# Editing a helical minibinder against BetI

The starting design is a 72-residue minibinder whose two helices lie against BetI, a transcriptional regulator from Pantoea.

Target sequence: MKESAEALRTKILDAAIVLFIEKGIEKVTTRELTESVGISRSHIYHYFSNWQTLCLAALERFMHVDLENFADSLNLLTPRQRLLTLFESHLPSAPDATWQLYASFWQMAAHHEAYAALAEQMTAAWQAAGGGDNS

Starting binder sequence: SEKEEKIVEKGIERIYDFMLLMMTANLKYLKKIRKTKDPEKIKKLEEGNEKFMEEMRELSRELVKEVKEELD

This is the structural model for those sequences.
């Protein structure tokens, strides 16, 4: 089957997330991403106006998927399977590249307004996931 | 078993509390550092946050160990 435009866009973001986790977001280049996905730079910039927009979208997707995994603790998985999945996705272990991606995100939010706005959004989303009293 | 289910549910609550603590503390950190212009104060805030994040990392390891031991 041919990939839809949305599926390809998602594939680009997921590939970027993998590279960000492996190397740190500040060390990943457009060339590495194009080589990883097997597409041209112009193809990437069809979906994203610049590198910063791509990085923001990738982090937004990563953090939303992370919250969705936690919220899915009410799904059909056994309680034990849910807990093990949550440990793996939310708590640092050694070696811990996921922990480093979150740490990098917080440093970027300290210096860039769009990342600070995402930080506020995701904190509010986590608060809402945990309780009915959340404002 | 009913006992195992309670241990798991408590473990899930502890993961939620951990994540919320980390995110709210970091949100306060980023808001404070963005209002600060003095380079020395910025450096101290960054050093404090690095220490906090390492403490959270150690807390997470203890959390995982404790829950796994309870499930044995």
């Amino acid at each position: 089957m041919k990939e839809s435009a949305e599926a390809l866009r998602t594939k680009i973001l997921d590939a970027a997330i993998v590279l960000f986790i492996e190397k740190g977001i500040e060390k990943v280049t457009t060339r590495e991403l194009t080589e990883s996905v097997g597409i041209s730079r112009s193809h990437i910039y069809h979906y994203f106006s610049n590198w910063q927009t791509l990085c923001l979208a990738a982090l937004e997707r990563f953090m939303h998927v992370d919250l969705e995994n936690f919220a899915d603790s009410l799904n059909l998985l056994t309680p034990r399977q849910r807990l093990l999945t949550l440990f793996e996705s939310h708590l640092p272990s050694a070696p811990d590249a996921t922990w480093q991606l979150y740490a990098s995100f917080w440093q970027m939010a300290a210096h860039h307004e769009a990342y600070a706005a995402l930080a506020e959004q995701m904190t509010a989303a986590w608060q809402a996931a945990g309780g009915g009293d959340n404002s | 078993s009913e006992k195992e289910e309670k241990i798991v549910e408590k473990g899930i609550e502890r993961i939620y509390d951990f994540m919320l603590l980390m995110m709210t503390a970091n949100l306060k950190y980023l808001k404070k550092i963005r209002k600060t212009k003095d380079p020395e104060k910025i450096k101290k805030l960054e050093e404090g946050n690095e220490k906090f994040m390492e403490e959270m990392r150690e807390l997470s390891r203890e959390l995982v160990k404790e829950v796994k031991e309870e499930l044995d």

Binder helix 1 makes most of the contacts, running from the target's P79 and L83, past W126 and W106, to A110. Helix 2 lies alongside, against the target's F87, L91, P92 and W99.

All structures and binding outcomes here are model predictions, not experimental findings. Each candidate is compared with the parent sequence, the best design up to that point. Edits always name binder residues.

## Y16V + F18Y

Is predicted binding stronger or weaker with Y16V + F18Y? Weaker. In helix 1, Y16 packs against the target's F70, W126 and G130 and hydrogen-bonds to the W126 backbone. Valine loses W126 altogether, while tyrosine at 18 keeps target L91 but loses W99. Either edit could be responsible.

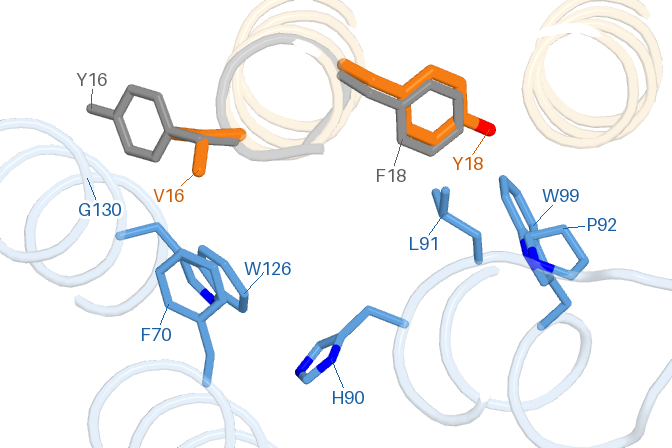
Y16V + F18Y near target F70, L91, W99 and W126, with old side chains gray, new ones orange and target residues blue. These views use one predicted model apiece and draw its polar contacts as dashes; a bond that most other predictions lack is treated as absent in the text.

## N26D

What happens to binding with N26D? It likely goes down. Both side chains rest on the target's W106, but aspartate brings a negative charge, which is probably costly beside an aromatic ring. Binder F18 and M56 also lose touch with target W99.

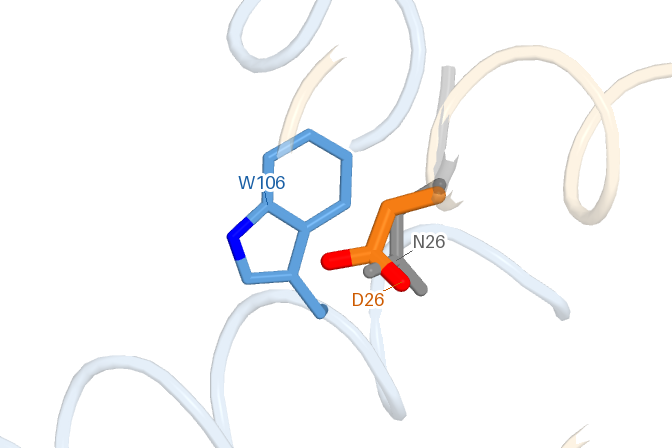
N26D beside target W106.

## N26V + Y29V + R57E + L71I

Would skipping N26V + Y29V + R57E + L71I mean missing a better binder? No, predicted binding declines. V26 still meets target W106 and I71 settles against R80, but V29 gives up a faint touch on Q107. In helix 2, E57 keeps target P92 and loses W99. Its charge may sit poorly near the target's D96, though no edit is isolated.

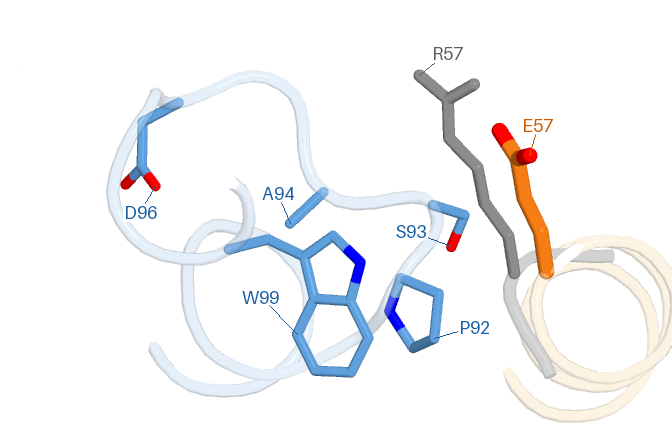
R57E near target P92, D96 and W99.

## L20F

Does L20F give tighter, looser or the same binding? Looser, by prediction. Leucine lies on the target's W126 and Q127, whereas phenylalanine meets Q127 and G130. Binder Y16 also loses its packing and hydrogen bond with W126, suggesting that the rigid ring disturbs its neighbor.

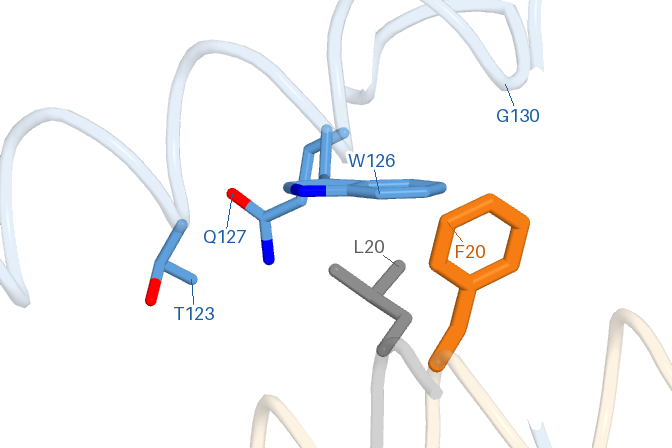
L20F near target W126, Q127 and G130.

## L20M + M53R

Does L20M + M53R reduce affinity for the target? No, predicted affinity is about unchanged. Flexible methionine preserves leucine's contacts with target W126 and Q127. Arginine at 53 gives up methionine's packing on target W99, with no evident net cost. Neither edit is kept.

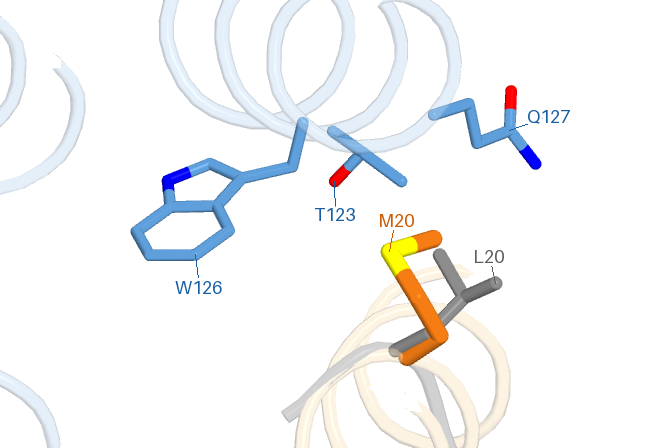
L20M near target T123, W126 and Q127.

## M19Y + V67L

Is binding stronger or weaker with M19Y + V67L? Neither; the prediction is about equal. Tyrosine retains methionine's contacts with target H90 and W126, reaches Y102 and hydrogen-bonds to the H90 backbone. Leucine at 67 meets target F87 as valine does. The added contacts bring no clear gain, and the parent sequence stays.

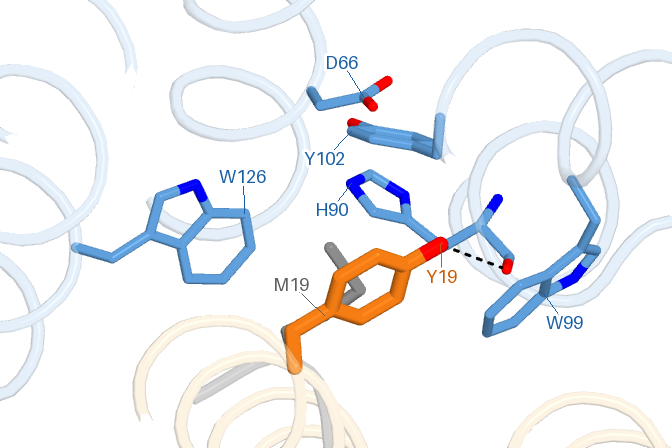
M19Y among target H90, Y102 and W126.

## Y16R + L20I + L27P + L71M

What happens to binding with Y16R + L20I + L27P + L71M? It likely falls sharply. The complex cannot be placed reliably, so the new contacts are unknown. In the parent sequence, Y16 and L20 cover target W126, L27 lies on A119, E120 and T123, and L71 only grazes R80 and L83. Proline may disrupt helix 1, and losing the ring at 16 could add to the damage.

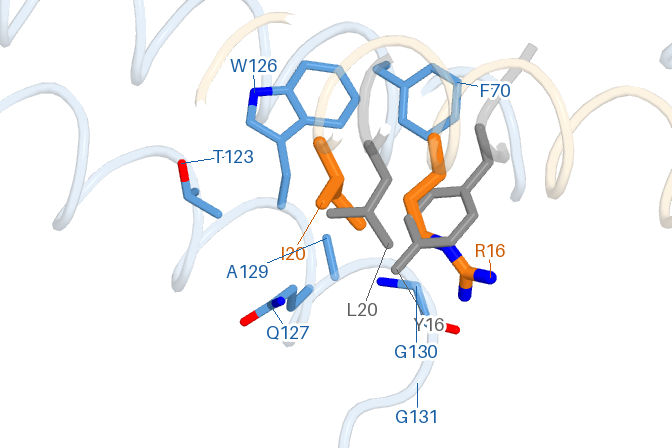
Y16R + L20I near target F70, W126 and Q127.

## S60A

Would leaving out S60A mean missing a better binder? No, it is predicted to bind about the same. Both small side chains fit against the target's L91 and P92 loop, so the hydroxyl seems dispensable here. Serine stays.

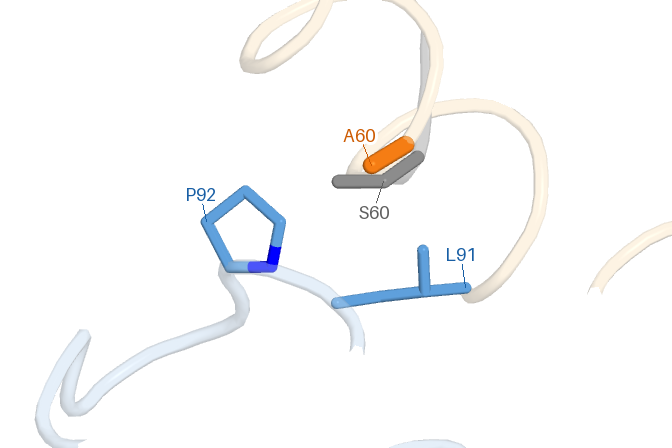
S60A beside target L91 and P92.

## R34F + R61I

What is the verdict on R34F + R61I: tighter, looser or the same? The same, as modelled. F34 keeps arginine's contacts with target A110, E113 and A116 and adds H112. I61 meets target S93, where arginine only brushes P92. Binder I33 meanwhile loses target A110, and the edits are not kept.

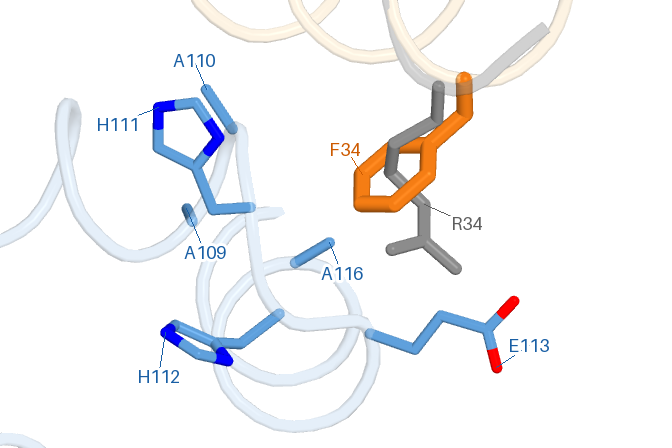
R34F near target A110, H112, E113 and A116.

## G11L

Does G11L reduce affinity? No, it raises predicted affinity. Glycine scarcely reaches the target's L83, whereas leucine packs against it. A side chain here probably fills empty space, and replacing glycine may also steady helix 1. Although binder E4 loses its salt bridge to target R80, this candidate becomes the parent sequence.

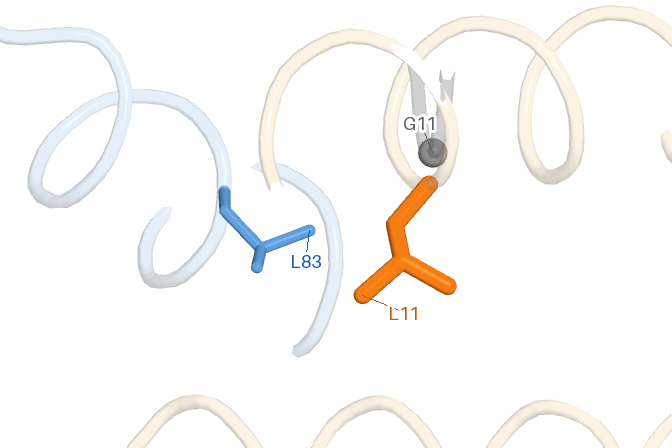
G11L beside target L83.

## T24K + L30V + K31R + V64Q

Is predicted binding stronger or weaker with T24K + L30V + K31R + V64Q? Stronger. K24 hydrogen-bonds to target Q127, which threonine simply rests on. The smaller V30 keeps target A109 and A110 but leaves A116, and R31 preserves the salt bridge to E120. Q64 retains packing on target F87 and L91 and adds a hydrogen bond to the P92 backbone.

Binder Y29 also settles onto target Q107 and A110. The new polar contacts may help, but the credit cannot be divided. All these edits carry forward.

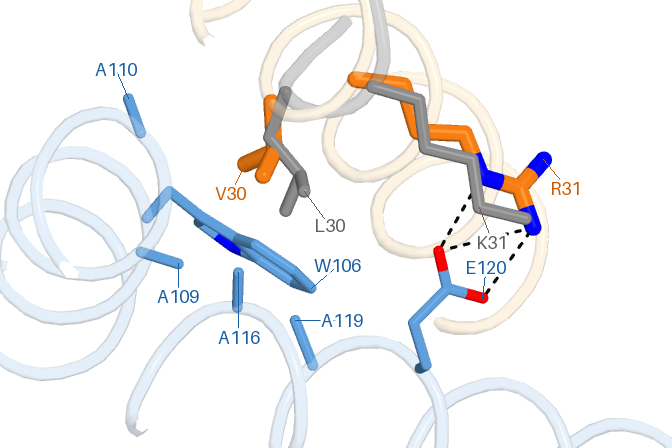
L30V + K31R near target A109, A110, A116 and E120.

## V8L

What happens to binding with V8L? It likely stays put. Leucine keeps valine's contacts with target P79 and L83 and extends to R80. Valine appears to cover this hydrophobic patch well enough, and it stays.

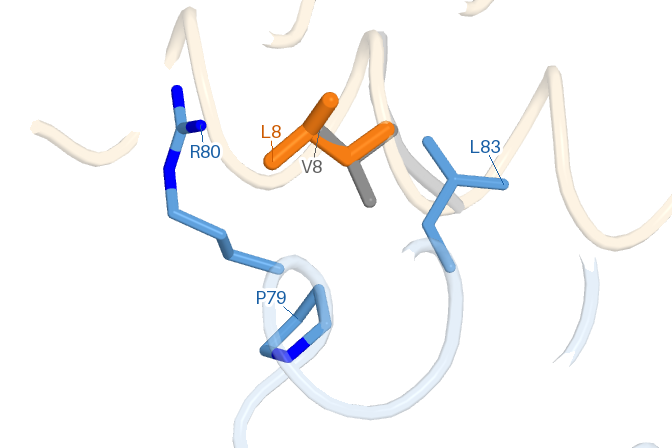
V8L near target P79, R80 and L83.

## Y16N + Y29S

Would passing over Y16N + Y29S mean missing a better binder? No, predicted binding drops. N16 holds only target F70, losing the packing and backbone hydrogen bonds at W126 and G130. S29 loses the hydrogen bond to target Q107 and the packing on Q107 and A110. Both replacements seem too short to do a tyrosine's work, though their costs cannot be separated.

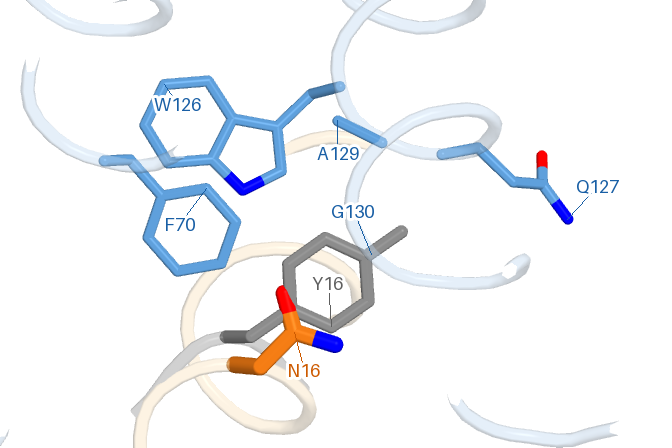
Y16N near target F70, W126 and G130.

## I33V + R57I

Does I33V + R57I bind more tightly, more loosely or the same? More tightly, by prediction. V33 meets target A110 just as isoleucine does. At 57, isoleucine gives up arginine's salt bridge to target D96, keeps W99 and adds A94 and P95.

Binder S60 and R61 gain hydrogen bonds to that loop's backbone, while Q64 loses its bond to target P92. A compact hydrophobic side chain plausibly suits the loop, but V33 may contribute too. Both edits join the parent sequence.

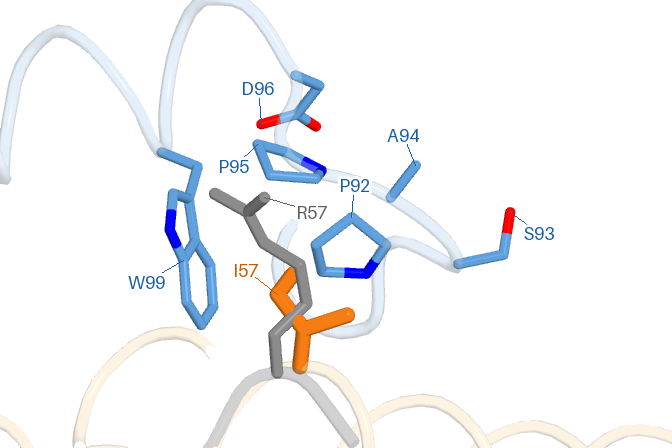
R57I near target A94, P95, D96 and W99.

## Y16W + K24F

Does Y16W + K24F reduce affinity? No, predicted affinity holds about level. Tryptophan lacks tyrosine's backbone hydrogen bonds but still covers target F70, W126 and G130, and reaches A129 and N134. F24 trades a hydrogen bond to target Q127 for packing on T123 and Q127. Aromatic coverage at 16 may matter more than the hydroxyl. The parent sequence is unchanged.

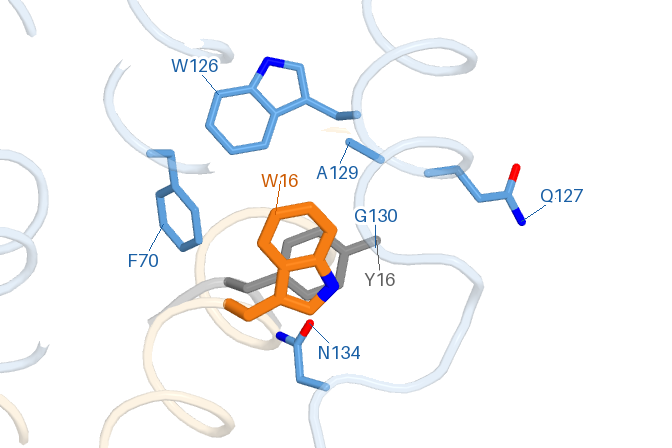
Y16W near target F70, W126, G130 and N134.

## V8I + F18M + M19V + M23H

Is binding stronger or weaker with V8I + F18M + M19V + M23H? Neither; it is predicted to be about equal. I8 adds target R80, M18 keeps L91 but loses W99, and V19 exchanges F70 for L91. H23 stays between target W106 and W126, gaining Y102 and a hydrogen bond to W126 while leaving M122 and T123. Gains and losses may cancel, and none of the edits is kept.

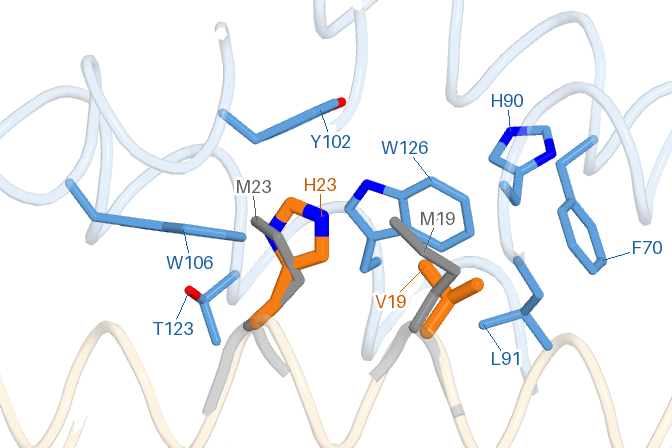
M23H + M19V among target H90, Y102, W106 and W126.

## M56K + R61L

What happens to binding with M56K + R61L? It likely changes little. K56 loses methionine's packing on target W99 and only skims W106. L61 stays on target S93 without arginine's backbone hydrogen bond. New hydrogen bonds, from binder N26 to target W106 and from the M53 backbone to target W99, may compensate. The parent sequence stands.

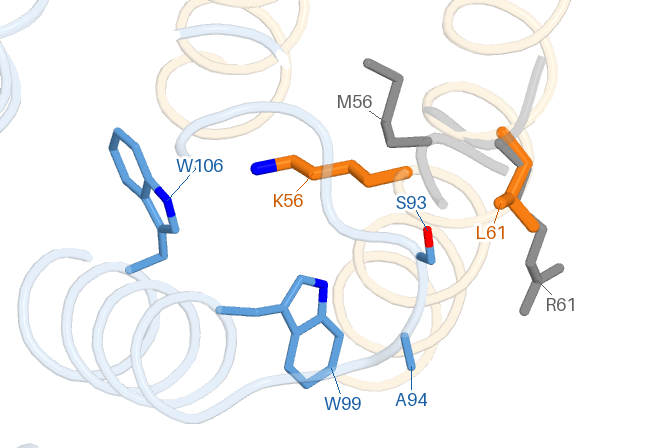
R61L + M56K near target S93, W99 and W106.

## R31A

Would omitting R31A mean missing a better binder? No, predicted binding is about the same. Alanine removes the salt bridge to target E120 and makes no lasting contact of its own. That charge pair seems to contribute little, perhaps because water competes for it. Arginine stays.

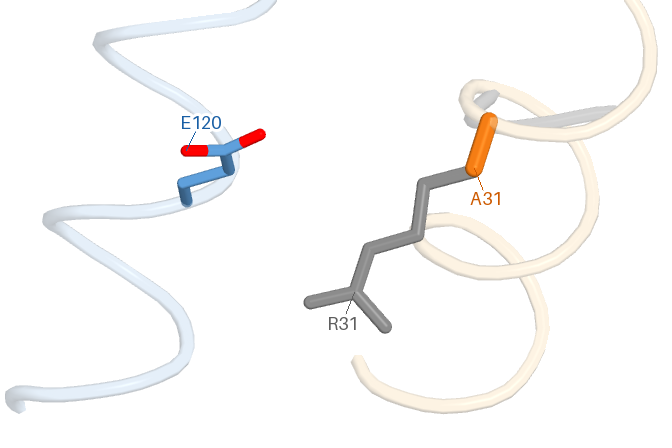
R31A near target E120.

## L11K

What is the verdict on L11K: tighter, looser or the same? The same, as predicted. Lysine also packs on target L83, presumably through its hydrocarbon stem. The benefit at 11 therefore seems to come from replacing glycine with a helix-friendly side chain that reaches L83, rather than from leucine specifically. Leucine stays.

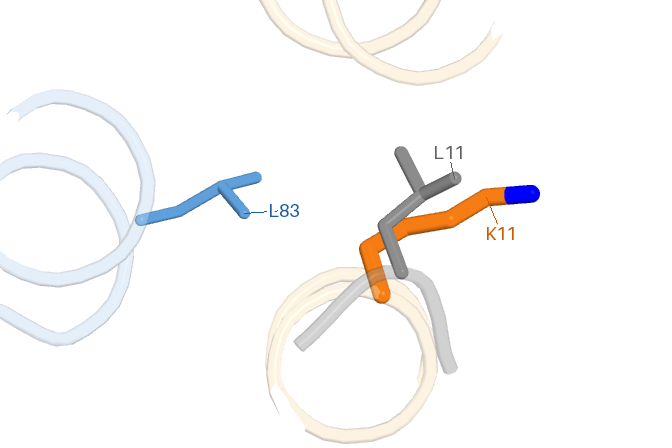
L11K beside target L83.

## The resulting design

The best design carries G11L + T24K + L30V + K31R + I33V + R57I + V64Q. Its modelled interface is confident, and its predicted binding is far better than the starting design's.

Final binder sequence: SEKEEKIVEKLIERIYDFMLLMMKANLKYVRKVRKTKDPEKIKKLEEGNEKFMEEMIELSRELQKEVKEELD

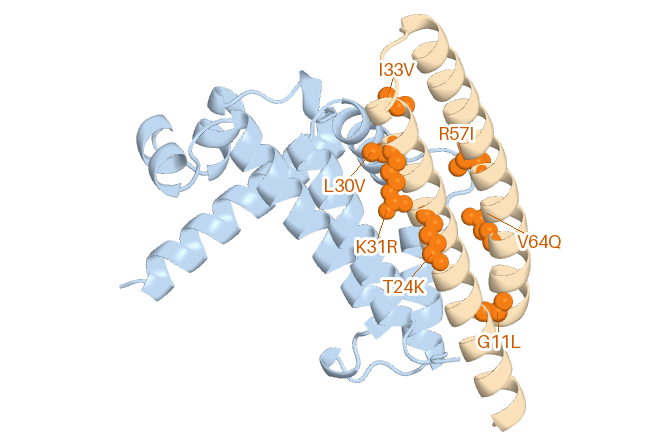
The final complex, with the target pale blue, the binder pale orange and side chains that differ from the start as orange spheres.

## What this target wants from a binder

The predictions favor an unbroken helix 1 with a largely hydrophobic face. Binder V8, L11, I12 and I15 cover the target's P79, L83 and L86, while M19, M23 and L27 follow the surface around H90, W126, W106 and T123. Position 11 benefits from a side chain that reaches L83, with leucine or lysine serving alike.

Around target W126, the predictions favor a large aromatic at binder position 16 and leucine or methionine at 20. Neutral asparagine at 26 is preferred to aspartate beside target W106. Tyrosine at 29 and valines at 30 and 33 suit the surface around target A110, although the evidence comes from combined edits.

On helix 2, the favored design places isoleucine at 57 against target A94, P95 and W99, with polar side chains at 60, 61 and 64 bonding to the neighboring loop backbone. Positions 8, 19, 31, 34 and 60 appear tolerant, and extra contacts alone do not ensure better predicted binding.

The clearest things to avoid are glycine at 11, phenylalanine at 20 and aspartate at 26. Combined edits also argue against nonaromatic residues at 16, short side chains at 29, glutamate at 57 and proline within helix 1.